Biochemist: The target is a PqqD family protein from Actinomadura, possibly a single domain of it, and the binder is a 93-residue minibinder.

Target sequence: MTTKYSIARYRAEARREPFAVELDSGDTLAILPPKSASVLELDPSLSTAEVLKRLAGDSYQALVDAVGDEDASVLVAVMKDMQKHFGLGG

Starting binder: MTPEEKERALVAALEAKLNDLDMQINIRRKIKERGGPGLGRPFQRELERFERSAERVIREQRRRARRLSPANRRRIERQIDDIERRLKRLVNG

Co-folded model of the target and the binder:
């Protein structure tokens, strides 16, 4: 009875939409869900930037470019919402 | 930067770090709850390594929080204490 489960089934059940951030330009930055390997590499000693890089993946630089000149509270808010959207928060 | 701006920046940095720790604890808690007996000793060793690293980081955040005004310090310290309780439950519970 234990052979019914497959990675494909879990993949389908876990699917999440990209995290979409509307930029000042009017464009949308769509951040894909992080891969399991990236999440498993998270460690308490990582800097906030290192954590963000693993969560945002290929979108990291675009996100940094978008909010880098904003107050730090903006980045904190974005990170909180992103983590929640991906089902990684409490 | 004004003193008020410096304090706001420190609060934001502390909250970001605490949020990162909370996320990492929750990830492992969900794995533990869903994995059950199949995870075994390698997972428990990983949790213990994680706890040691997290405790070091928590001590660092407590040191940083001492520079805050009394009201902000109490608020941040309560968040740190909550995270530490959840960390202990994760590893020992």
């Amino acid at each position: 009875m234990t052979t019914k489960y497959s990675i494909a089934r879990y993949r389908a059940e876990a699917r999440r939409e990209p995290f979409a951030v509307e930029l000042d330009s009017g464009d949308t930055l769509a951040i894909l869900p992080p891969k399991s390997a990236s999440v498993l590499e998270l460690d308490p000693s990582l800097s906030t930037a290192e954590v963000l890089k693993r969560l945002a993946g290929d979108s990291y630089q675009a996100l940094v470019d978008a909010v880098g000149d904003e107050d730090a509270s903006v980045l904190v808010a974005v990170m909180k919402d992103m983590q929640k959207h991906f089902g990684l928060g409490g | 930067m004004t003193p008020e701006e410096k304090e706001r920046a420190l609060v934001a940095a502390l909250e970001a770090k605490l949020n990162d720790l909370d996320m990492q604890i929750n990830i492992r808690r969900k794995i533990k709850e869903r994995g059950g007996p199949g995870l075994g000793r390698p997972f428990q060793r990983e949790l213990e390594r994680f706890e040691r690293s997290a405790e070091r980081v928590i001590r660092e955040q407590r040191r940083r929080a001492r520079r805050l005004s009394p009201a902000n310090r109490r608020r941040i310290e309560r968040q740190i204490d909550d995270i530490e309780r959840r960390l202990k439950r994760l590893v020992n519970g």

Where do they meet?

Structural biologist: The site includes the target's loop from L42 to S47, helical residues such as V39, T48, V51 and Q83, and the tail from G87 to G90. The binder faces it with helices 1 and 2. All the structures and effects here are computational predictions, not measurements.

Biochemist: What does the first step, S53A in binder helix 2, do?

Structural biologist: It is predicted to be neutral. Alanine rests against target P44 as serine does, so the hydroxyl seems dispensable. The starting sequence remains the working design.

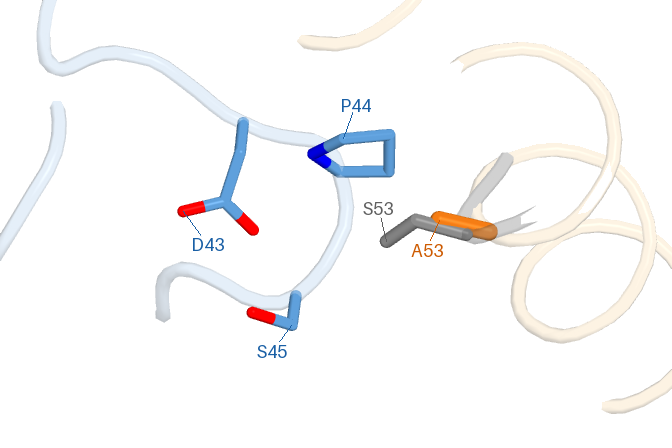
S53A, with the old side chain in gray, the new one in orange, and target D43, P44 and S45 in blue. In every panel, a dashed line is a polar contact in that particular model; the discussion ignores those that don't recur across predictions.

Biochemist: And K30R, in helix 1?

Structural biologist: Predicted affinity holds steady, so lysine stays. It hydrogen-bonds to the backbone of target G87, and arginine reaches G89 as well. Meanwhile, binder N19 loses contact with target K80, which may offset any gain.

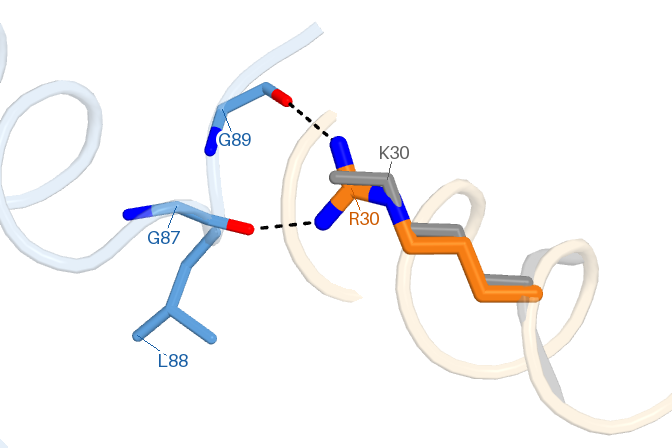
K30R beside target G87, L88 and G89.

Biochemist: What about N92H, in helix 3?

Structural biologist: That is also predicted to be neutral and is left out. Neither side chain makes lasting contact with the target.

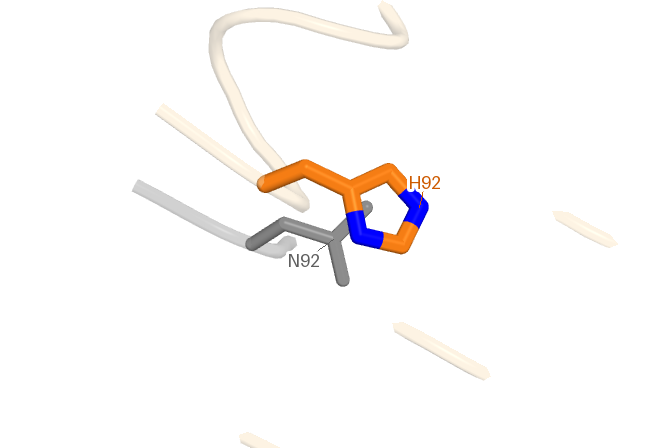
N92H, with no target residue close enough to draw.

Biochemist: Back in helix 1, how does A16S fare?

Structural biologist: It is predicted to weaken binding and is dropped. Alanine only grazes target T48 and V76, whereas serine hydrogen-bonds to T48, and binder N19 again loses target K80. The new bond may not repay the cost of stripping water from the hydroxyl.

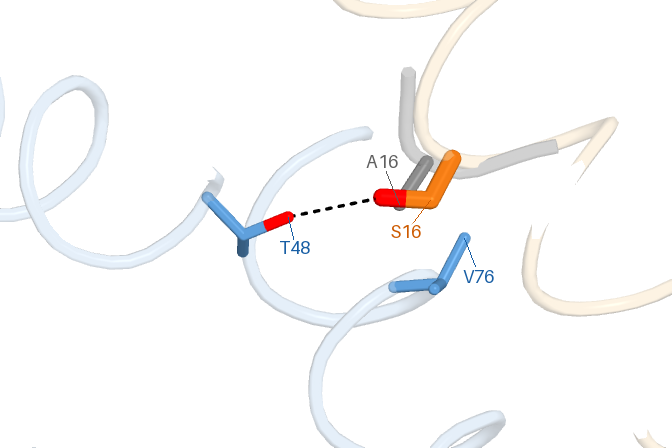
A16S near target T48 and V76.

Biochemist: What happens with S53I?

Structural biologist: Predicted affinity is essentially unchanged, so serine stays. The larger isoleucine also lies against target P44. Together with alanine, it suggests a tolerant position where extra hydrophobic bulk earns little.

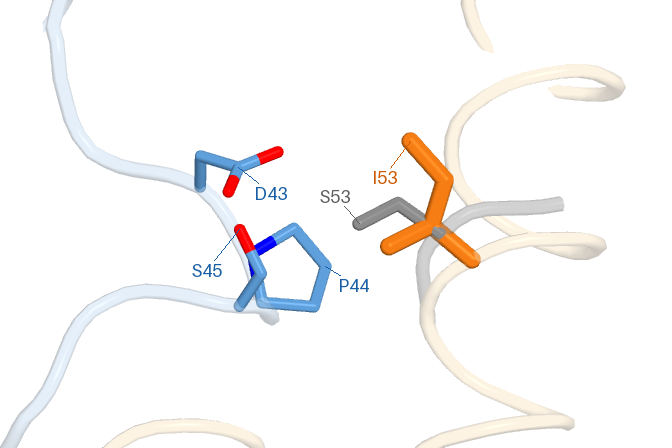
S53I beside target D43, P44 and S45.

Biochemist: And L21K, in helix 1?

Structural biologist: Predicted affinity falls sharply, and leucine is retained. It sits against target P44, while the lysine variant cannot be placed reliably on the target. Its contacts are therefore unknown, but a charged group plausibly disrupts the nonpolar surface that receives the proline ring.

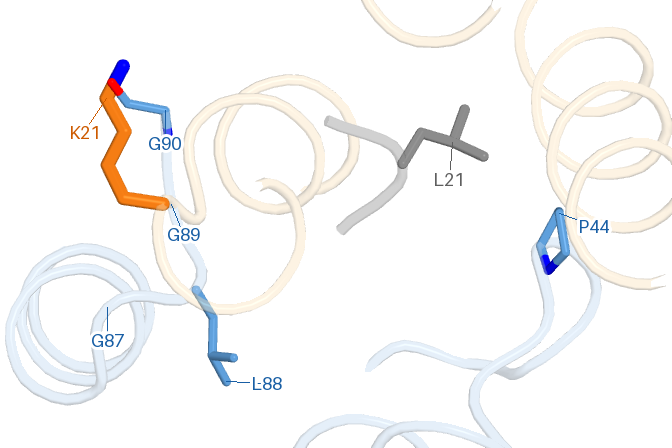
L21K laid onto the earlier design's pose, with target P44 and G87 to G90.

Biochemist: Further along that helix, what does I27Y do?

Structural biologist: The mutation is predicted to be deleterious and is discarded. Tyrosine keeps isoleucine's contacts with target V39 and L88 and adds L40, so lost contacts don't explain it. A bulky ring with a polar tip may suit this aliphatic patch less well.

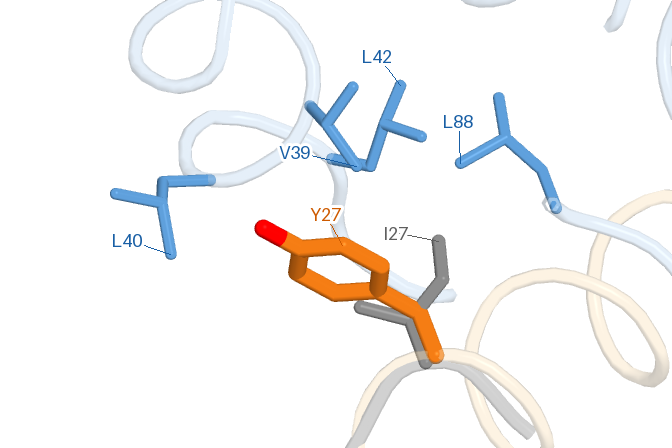
I27Y among target V39, L40, L42 and L88.

Biochemist: How about M23A, a turn earlier?

Structural biologist: Binding is predicted to weaken, so methionine stays. Its long, flexible side chain reaches target L42, L55, Q83 and L88. Alanine reaches only L88, probably leaving a largely hydrophobic space unfilled.

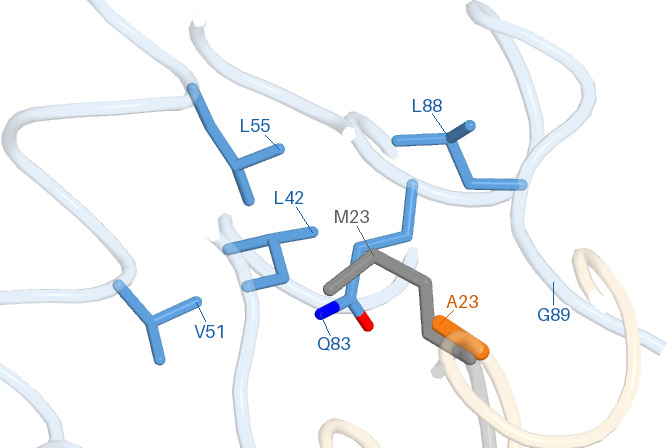
M23A with target L42, L55, Q83 and L88 among the surrounding residues.

Biochemist: And next door, Q24M?

Structural biologist: Predicted affinity rises, and M24 enters the working design. Both side chains lie along target L42, D43 and P44, but methionine gives up glutamine's hydrogen bond to the D43 backbone. Nonpolar packing against this loop appears to be worth more than that bond.

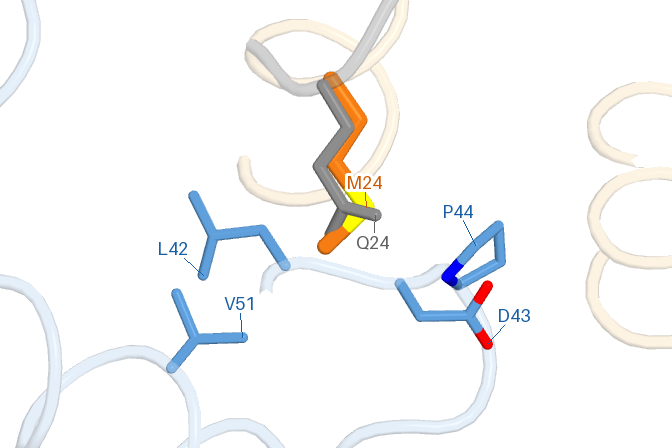
Q24M against target L42, D43, P44 and V51.

Biochemist: On that background, what does N19K do in helix 1?

Structural biologist: It is predicted to be strongly deleterious and is rejected. Asparagine leans on target K80 and hydrogen-bonds to Q83. Lysine merely brushes Q83 and G90, and binder N26 loses contact with target G89. Losing those interactions, perhaps with repulsion from K80, could account for the drop.

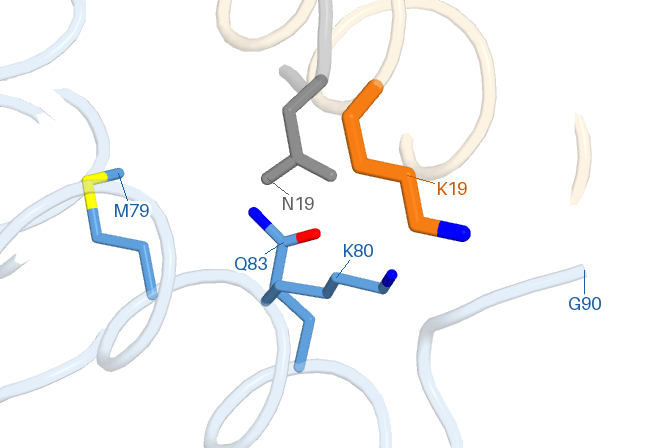
N19K near target M79, K80, Q83 and G90.

Biochemist: What about V57Y, in helix 2?

Structural biologist: This step is predicted to be neutral, so valine stays. Either residue touches target P44, but contacts shift elsewhere. Binder A12 gains target S73, and binder R28 forms a salt bridge with target D43. Against that, binder E46 brings a like charge near D43, binder K17 loses its hydrogen bonds to the target backbone at P44 and L46, and binder N19 loses its bond to target Q83. The gains and losses may cancel.

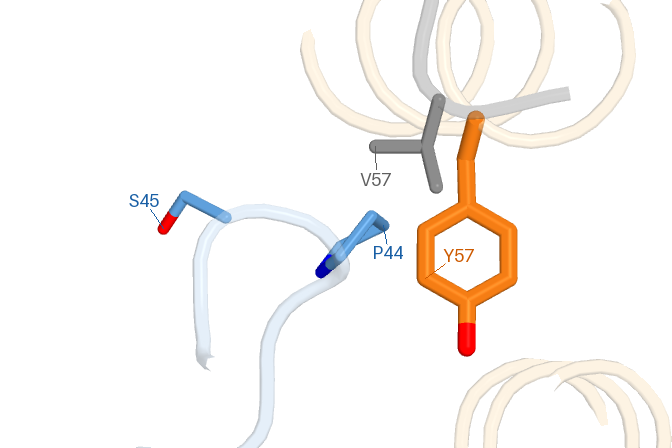
V57Y beside target P44 and S45.

Biochemist: And L18A, in helix 1?

Structural biologist: It is predicted to be beneficial and joins M24 in the working design. Neither residue contacts the target consistently, and binder N19 loses its hydrogen bond to target Q83, so the contacts don't explain the gain. An indirect effect on how the helix sits is possible.

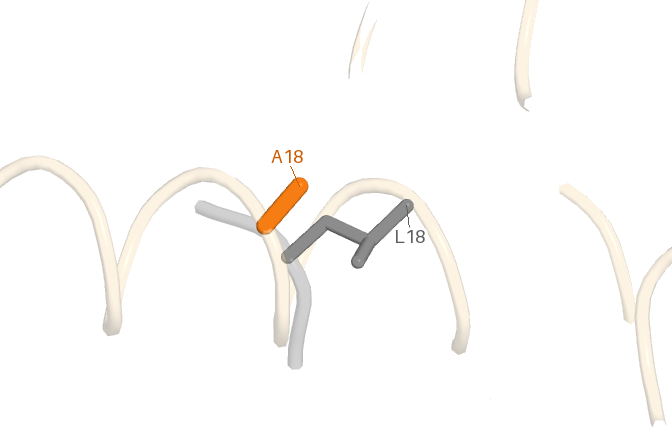
L18A, with no target residue near enough to show.

Biochemist: What follows from D20E, in the same helix?

Structural biologist: It is predicted to strengthen binding and is carried forward too. In the working design, aspartate touches target V51 and hydrogen-bonds to Q83. Glutamate keeps V51 but bonds to T48 instead, also packing against it. The charge is the same, so the extra reach probably matters. The gain comes even though binder K17 loses its bond to the target's P44 backbone and binder N26 loses target G89.

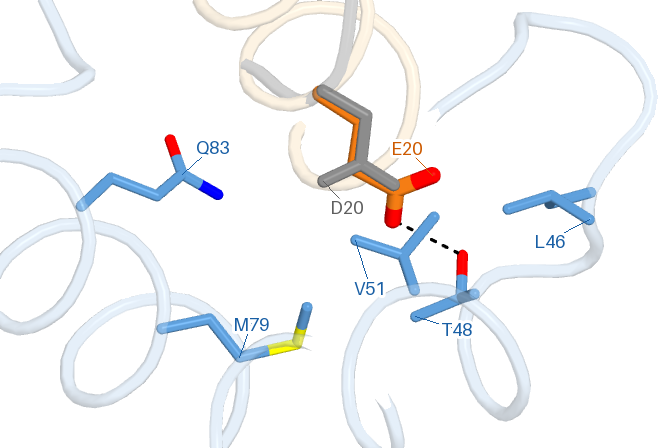
D20E among target L46, T48, V51, M79 and Q83.

Biochemist: How does I27M compare?

Structural biologist: Predicted affinity falls, and isoleucine remains. Methionine keeps target V39 but trades L88 for L42. Taken with the tyrosine result, this suggests that isoleucine's compact, branched shape matters beyond its hydrophobicity.

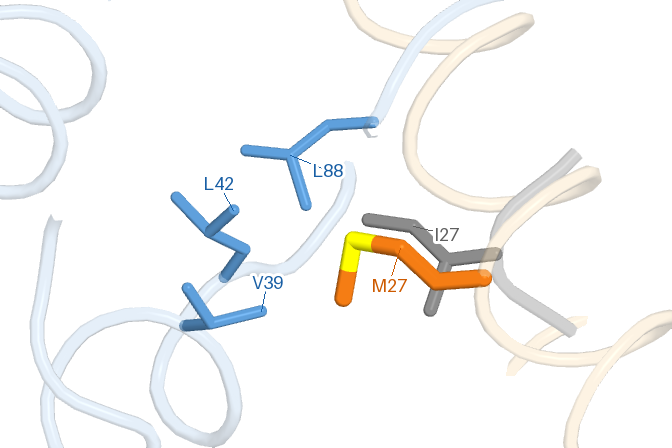
I27M beside target V39, L42 and L88.

Biochemist: And F50A, in helix 2?

Structural biologist: Binding is predicted to weaken greatly, so phenylalanine is kept. Its ring rests on target P44, and the alanine variant has no dependable modelled position on the target. Aromatic rings pair well with proline, and removing this one may dismantle the seat for P44.

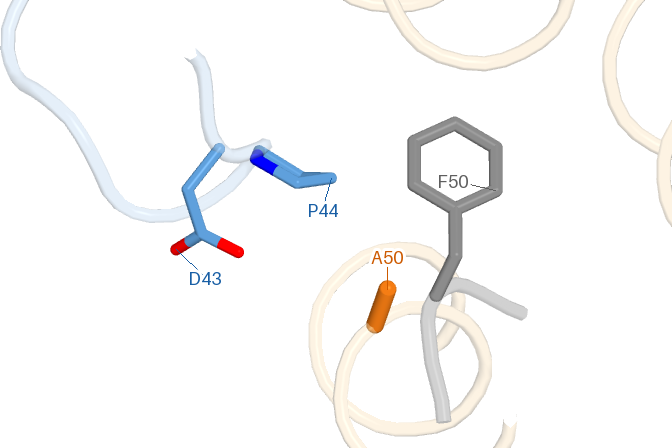
F50A near target D43 and P44.

Biochemist: What does M24Y do?

Structural biologist: It is predicted to be deleterious, so methionine stays. Tyrosine still contacts target L42, D43 and P44, and restores the hydrogen bond to the D43 backbone. Binder A16, N19 and N26 pick up target V76, K80 and G89, respectively, but binder L21, M23 and I27 lose target P44, L55 and V39. The ring may push its hydrophobic neighbours out of place.

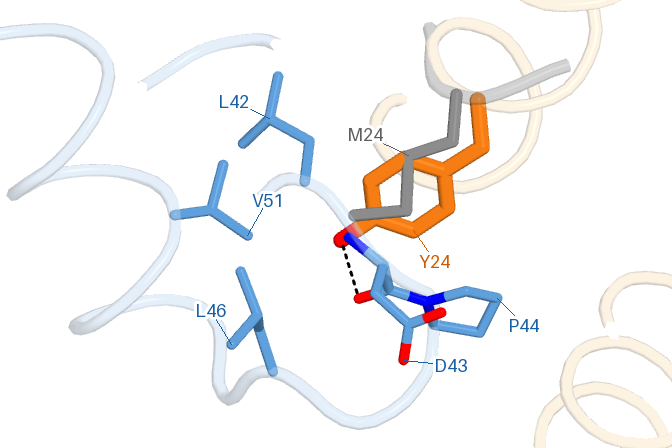
M24Y against target L42, D43, P44, L46 and V51.

Biochemist: Which design comes out best overall?

Structural biologist: The one carrying L18A+D20E+Q24M. Its predicted binding is far stronger than the starting design's, and its interface is modelled with confidence.

Final binder: MTPEEKERALVAALEAKANELDMMINIRRKIKERGGPGLGRPFQRELERFERSAERVIREQRRRARRLSPANRRRIERQIDDIERRLKRLVNG

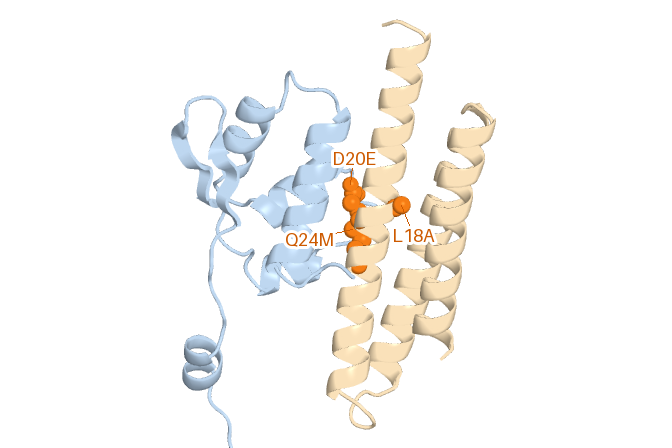
The final complex, with the target in pale blue, the binder in pale orange, and side chains that differ from the start as orange spheres.

Biochemist: So what does this target want from a binder?

Structural biologist: The predictions favor a nonpolar seat for target P44, built from leucine at binder position 21 and phenylalanine at 50, with methionine at 24 along the same loop. They also favor a long hydrophobic side chain at 23, reaching target L42, L55 and L88, and isoleucine at 27 against target V39 and L88. The preferred polar residues are glutamate at 20, bonding to target T48, and asparagine over lysine at 19. Alanine is favored at 18 for unclear reasons, while positions 30, 53, 57 and 92 tolerate the mutations tried.

They disfavor lysine at 19 or 21, trimming 23 or 50 to alanine, tyrosine at 24 or 27, methionine at 27, and serine at 16. An added hydrogen bond is no guarantee of higher predicted affinity here, and well-fitted hydrophobic packing appears to be the thing to protect.